# Editing a minibinder against a YbgA family protein

The target was a YbgA family protein from Bacillaceae, or possibly one domain of it. The site was a mostly helical surface, rich in lysines and dotted with aromatic side chains.

Target sequence: MLMSDKEMRKVTEKLWAKNKYSVMAKGYEHYKHVSNVLKEAQSVEELYDIYVLIGESIRLPYTKKGMRTTLEHMWGYFKNRADKDEKREFFRSMNEILDGEGELSEEQIKLLKNPVTHLVNKYPSDYISQSHFIRGDVGWNVLFEGKDYVGITKEDYKKASESNL

Starting binder, 85 residues: MKRKKTDEEIDQLYVELDALRRERAKSSDPAERARLAAEIRAVYREFLRALYPPLDEDDIESLLDVEEADVEIFGDEGPEAFFRQ

Co-folded model of the target and the binder:
Amino acid sequence: MLMSDKEMRKVTEKLWAKNKYSVMAKGYEHYKHVSNVLKEAQSVEELYDIYVLIGESIRLPYTKKGMRTTLEHMWGYFKNRADKDEKREFFRSMNEILDGEGELSEEQIKLLKNPVTHLVNKYPSDYISQSHFIRGDVGWNVLFEGKDYVGITKEDYKKASESNL
Amino acid sequence: MKRKKTDEEIDQLYVELDALRRERAKSSDPAERARLAAEIRAVYREFLRALYPPLDEDDIESLLDVEEADVEIFGDEGPEAFFRQ
């Protein structure tokens, strides 16, 4: 399916929305860089550069500082719904792991995501539930559109760029 | 830090925040939008300060900055509304 420049911008913004928490968890500076570049992008070529940048950023290691920022921001989506026990458990689990020394292990990353997964199951949010941070088993470059997963590729950007010529 | 906000006071901050976000979404006047953005930031800061356990002030400022960046990219109602489109 051929996409216009306007459609490719919206697709790229949806990709960013899906991936921003995973990128933020790699470091706030990475989130800030991608968001600034996307704000200024105008051409399909610039949008493809952001697609590449998101993919590169996803491969970075998680950091404790980035993870804390991410979990605190995601808490904002649930703070007016969660009960006192859920709030206590969210911050207890976050602080127990993130106040410790050393780099995050894969098991620690999984444990940090569990409270958010619990909250989104109890208080549904399509936006949060489809975030790459939560659904890392779905590729970073795959969007859920209606009832289908749709892969976004270099070819989609190339076709959009050619249609402008 | 002398007094904690009640659950009712926290809910009221959220109602006020939502109303301000809707008001900004209706405005096309840059000066009015800037004034509303500042008011939204102030109300959201108070909401975040009411959370328990308390957040570090630097973390609060980062959360405020992220919301403002999201508005520039996804629109006045934020990424959740944009994502559903």

Every structure and binding effect described here was predicted by computer, and none was measured. A script chose the edits, and each mutant was compared with the parent, the best design up to that point.

## The binder's loop and C-terminal end

The first mutant combined L to P at position 63, F to Y at position 82 and Q to T at position 85. The starting binder had no reliable placement on the target, so the old residues had no known partners. Predicted binding was weaker. The mutant could not be placed either, leaving no contacts to explain why.

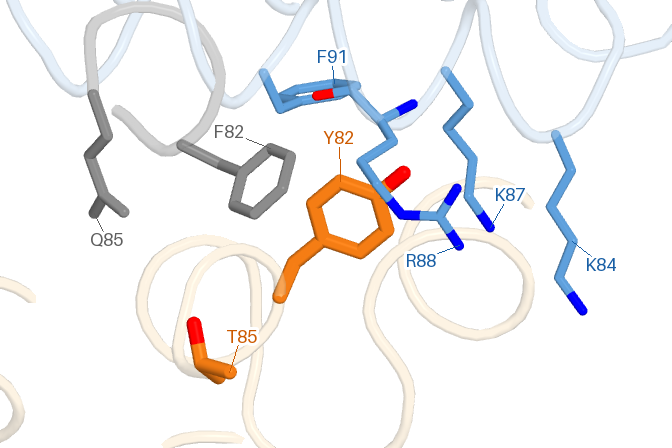
Edits at 82 and 85 near target K84, K87, R88 and F91, with the old binder overlaid on the new pose (old side chains gray, new orange, target blue). Each close-up shows one of several predicted models, with close polar atoms joined by dashes; the text goes by what most predictions agree on, which may be fewer bonds.

Next came L to E at position 51, in the loop before helix 3, where the leucine likewise had no known partner. Computed binding went up sharply, and this mutant became the parent. The glutamate formed salt bridges with target K79 and K87. A negative charge between these lysines probably anchored the binder as leucine could not.

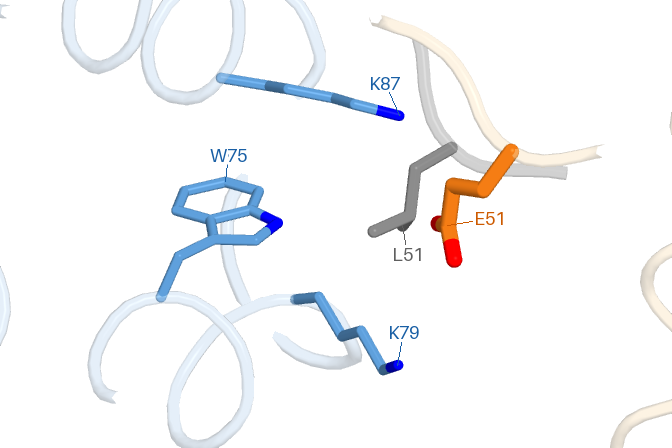
L to E at position 51, with target W75, K79 and K87.

## Helix 3 and the target's aromatic patch

In helix 3, the binder's V66 rested against target Y31 and H73. Changing V to I at position 66 made predicted binding weaker. Isoleucine also reached target M24 and Y28, but binder D59 lost its hydrogen bond to target T69. The extra bulk may have nudged the helix out of place.

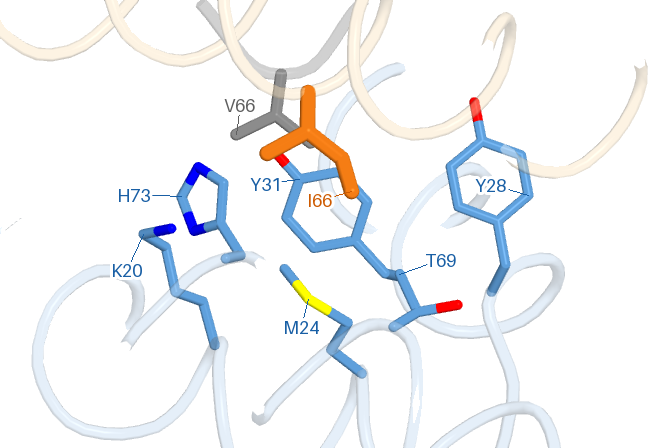
V to I at position 66, with target M24, Y28, Y31 and H73.

Another mutant carried D to A at position 65, V to G at position 66 and E to A at position 80. Besides the valine's contacts, this involved the aspartate's hydrogen bond to target Y28 and the glutamate's contact with target Y127. Computed binding fell steeply. Binder A65 only grazed Y28, G66 made backbone hydrogen bonds to Y28 and Y31, and A80 still met Y127. Lost side-chain contacts and glycine's poor fit in helices were plausible causes, though the edits could not be separated.

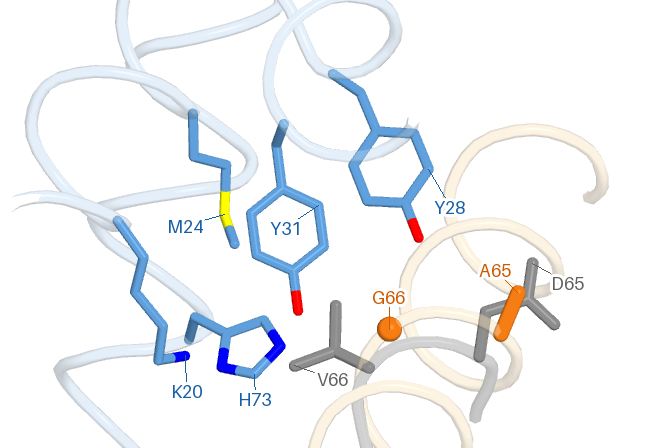
Edits at 65 and 66, with target Y28, Y31 and H73.

## The loop and helix 4

E to F at position 51 came with F to Y at position 82 and R to E at position 84. Binder E51 had bridged the lysines, F82 had lain against target K10, E13 and K14, and R84 had no lasting partner. This mutant was much less likely to bind, by the model. Binder F51 touched target W75, Y82 hydrogen-bonded to target E13, and E84 sat near target D126. Both the lost salt bridges and the new pairing of like charges could have hurt.

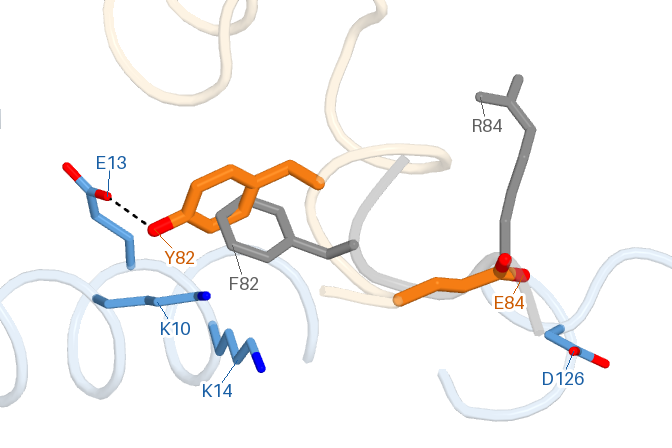
Edits at 82 and 84, with target K10, E13, K14 and D126.

F to V at position 83 replaced a ring that touched target K14, A17, K18, D126, Y127 and Q130. The edit was predicted to be harmless, with no clear gain, so the parent stayed. Valine kept only Y127, suggesting that the ring's broad contact contributed little.

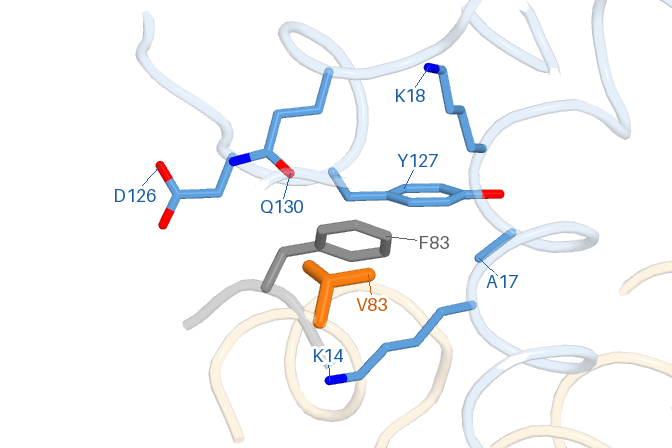
F to V at position 83, with target K14, A17, K18, D126, Y127 and Q130.

## Along the loop and helix 3

The valine against target Y31 and H73 was edited again, with V to R at position 66. Predicted binding was far weaker, and the binder no longer had a dependable position. A long, charged side chain probably could not fit this snug spot.

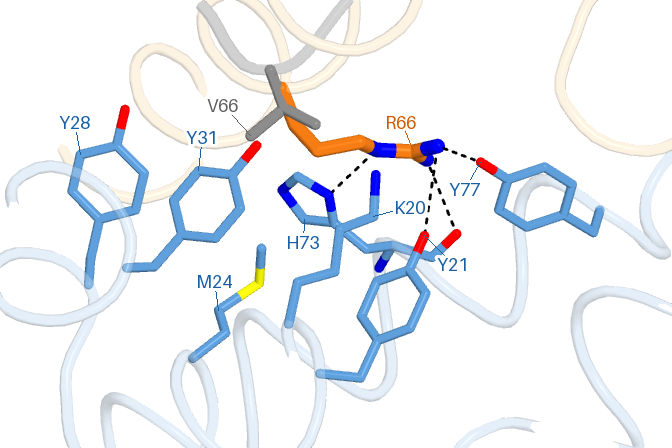
V to R at position 66, with target K20, M24, Y28, Y31 and H73.

The binder's loop residue P53 leaned on target F91. With P to L at position 53, computed binding dropped a long way. Leucine found no stable partner, and binder Y52 lost its backbone hydrogen bond to target K87. Proline's rigidity may have held the loop in shape.

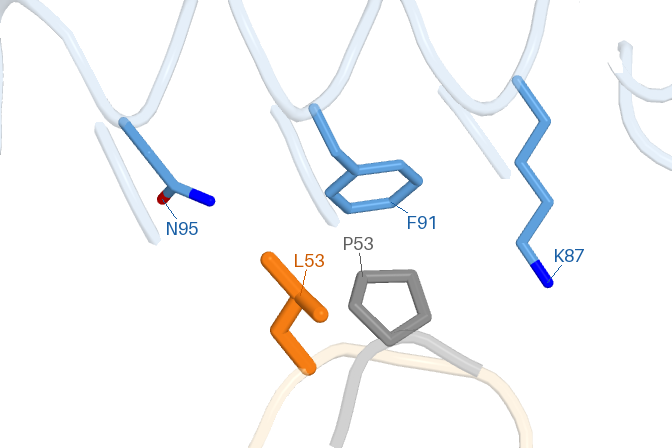
P to L at position 53, with target K87, F91 and N95.

Q to R at position 12, E to L at position 51 and V to I at position 66 were tried together. The glutamine had no regular contact, the glutamate held target K79 and K87, and the valine met target Y31 and H73. The set was predicted to be very harmful. Binder R12 found no partner, L51 just brushed K87, and I66 again spread to target M24 and Y28. Losing the salt bridges likely compounded the cost seen for isoleucine alone.

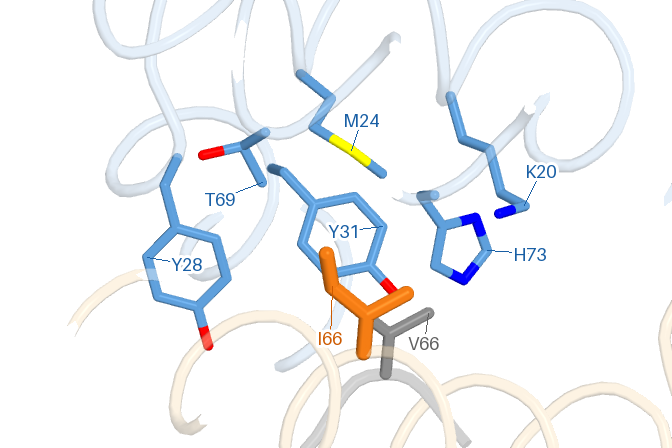
V to I at position 66, with target M24, Y28, Y31 and H73.

The next mutant had E to Q at position 72, F to M at position 74 and F to K at position 83. Binder E72 had formed a salt bridge with target K39, F74 had covered target E13 and A17, and F83 had lain by target K14, K18 and their neighbours. Predicted binding was much weaker, and no trustworthy complex emerged. Removing an acid and adding a lysine may have suited this positive surface poorly, but no edit could be singled out.

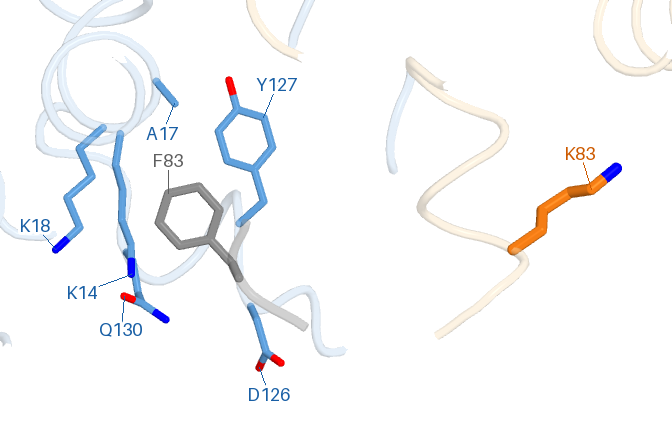
F to K at position 83, overlaid on the parent's pose, with target K14, K18 and Y127.

Binder S62 touched target Y28 and hydrogen-bonded to target H73. After S to P at position 62, computed binding went down. Proline kept the Y28 contact but had no hydroxyl for H73, a likely cause, and it may also have strained the helix.

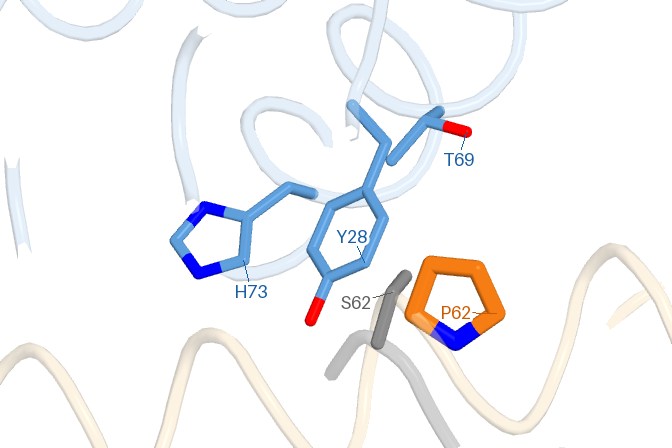
S to P at position 62, with target Y28, T69 and H73.

## Across the binder's helices and loop

F to Y at position 47, D to E at position 65 and F to M at position 83 arrived together. The old residues had, respectively, touched target K79, hydrogen-bonded to target Y28 and covered the patch around target K18. Predicted binding was stronger, making this the new parent. Binder Y47 still met K79, and M83 lay against target K14, A17 and K18. Binder E65 kept the Y28 bond and added a salt bridge to target K32. Its longer reach was a plausible explanation, though that edit was never tested alone.

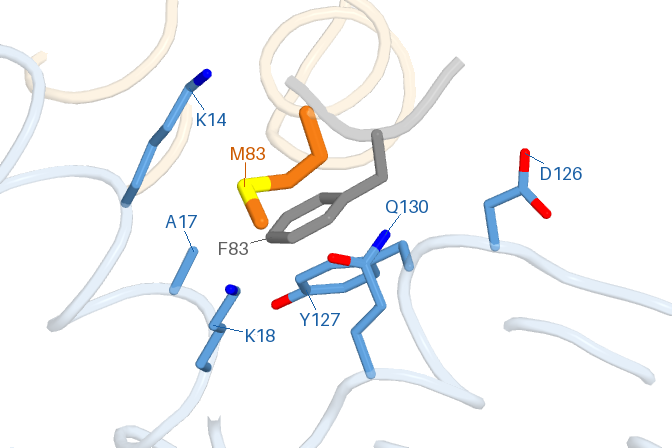
F to M at position 83, with target K14, A17, K18 and Y127.

S to A at position 62 revisited the serine beside target Y28 and H73. By the model, this mutant was less likely to bind. Alanine kept the Y28 contact and lost the bond to H73. Since alanine suits helices, the missing hydroxyl was the simplest explanation for both results here.

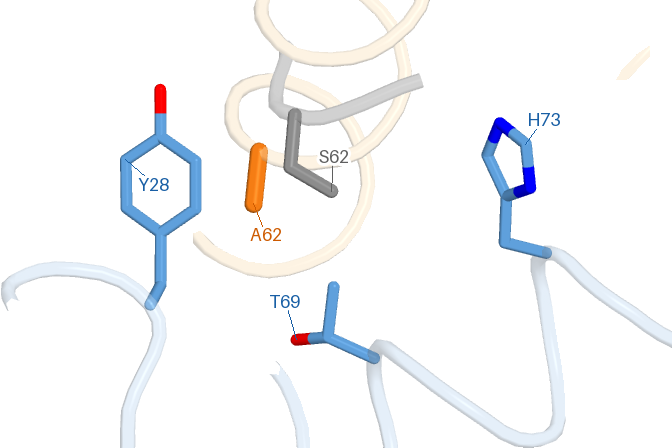
S to A at position 62, with target Y28, T69 and H73.

Then came V to D at position 66, I to M at position 73 and F to D at position 74. In this parent, the valine touched target Y28, Y31 and H73, the isoleucine target E13, L38 and K39, and the phenylalanine target E13 and A17. Computed binding plunged, and the binder's placement became uncertain. Forcing charges into closely fitted nonpolar positions was probably costly, even on a lysine-rich target, though each edit's share was unknown.

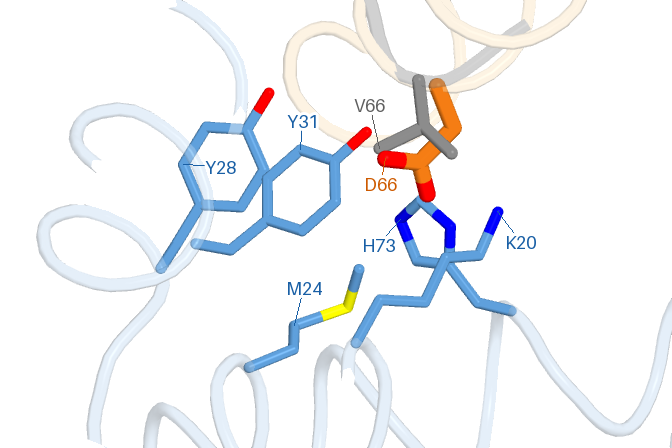
V to D at position 66, overlaid on the parent's pose, with target Y28, Y31 and H73.

L to R at position 63 replaced a leucine lying against target H73. Predicted binding was essentially unchanged, and the parent was kept. Arginine retained H73, reached target T69 and formed a salt bridge with target E72. Losses elsewhere, including binder L55's contact with that glutamate, may have offset the gain.

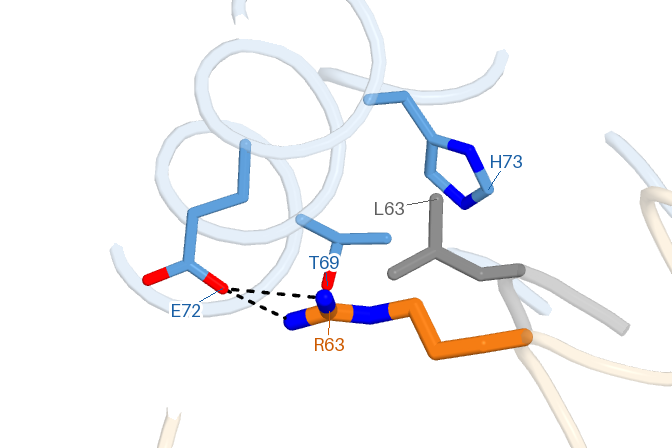
L to R at position 63, with target T69, E72 and H73.

The loop edit Y to F at position 52 changed a residue whose backbone hydrogen-bonded to target K87. Computed binding held about level, so the edit was not kept. Phenylalanine instead nestled against target E72, W75, F91 and M94, while binder P53 lost F91. The loop seemed to trade one set of contacts for a comparable one.

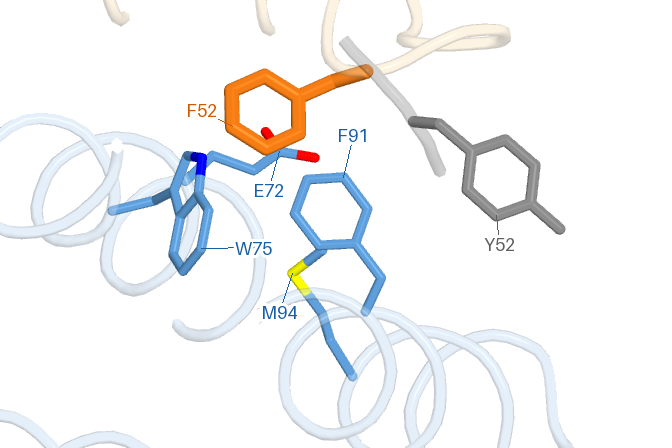
Y to F at position 52, with target E72, W75, F91 and M94 and the old binder overlaid on the new pose.

## What this target wants

The best design carried L to E at position 51, F to Y at position 47, D to E at position 65 and F to M at position 83. Its predicted binding was far stronger than the starting binder's, and its interface was modelled with confidence.

Final binder: MKRKKTDEEIDQLYVELDALRRERAKSSDPAERARLAAEIRAVYREYLRAEYPPLDEDDIESLLEVEEADVEIFGDEGPEAFMRQ

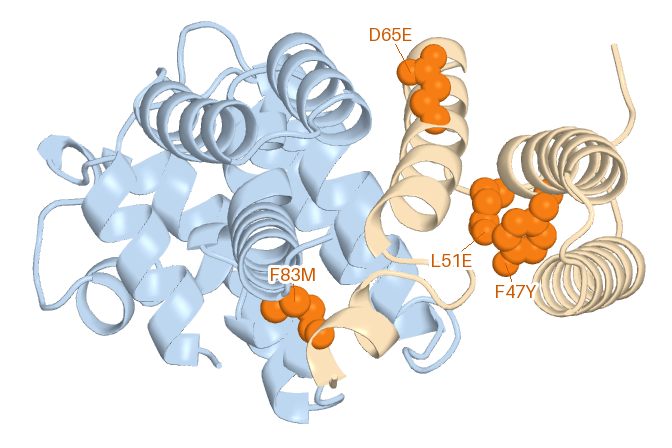
The final complex, with the target pale blue, the binder pale orange and side chains that differ from the start as orange spheres.

Above all, the predictions favored glutamate at binder position 51, between target K79 and K87. They also favored proline at 53, a serine hydroxyl at 62 for target H73, and compact valine at 66 against the aromatic patch. Glutamate at 65, reaching target K32, and nonpolar residues at 73 and 74 had support only from combined edits. Binder positions 52, 63 and 83 each tolerated a substitution.

The predictions argued against removing the charge at 51 or the hydroxyl at 62, replacing the proline with leucine, and putting bulk or charge at 66. Extra contacts alone were no guarantee of stronger predicted binding.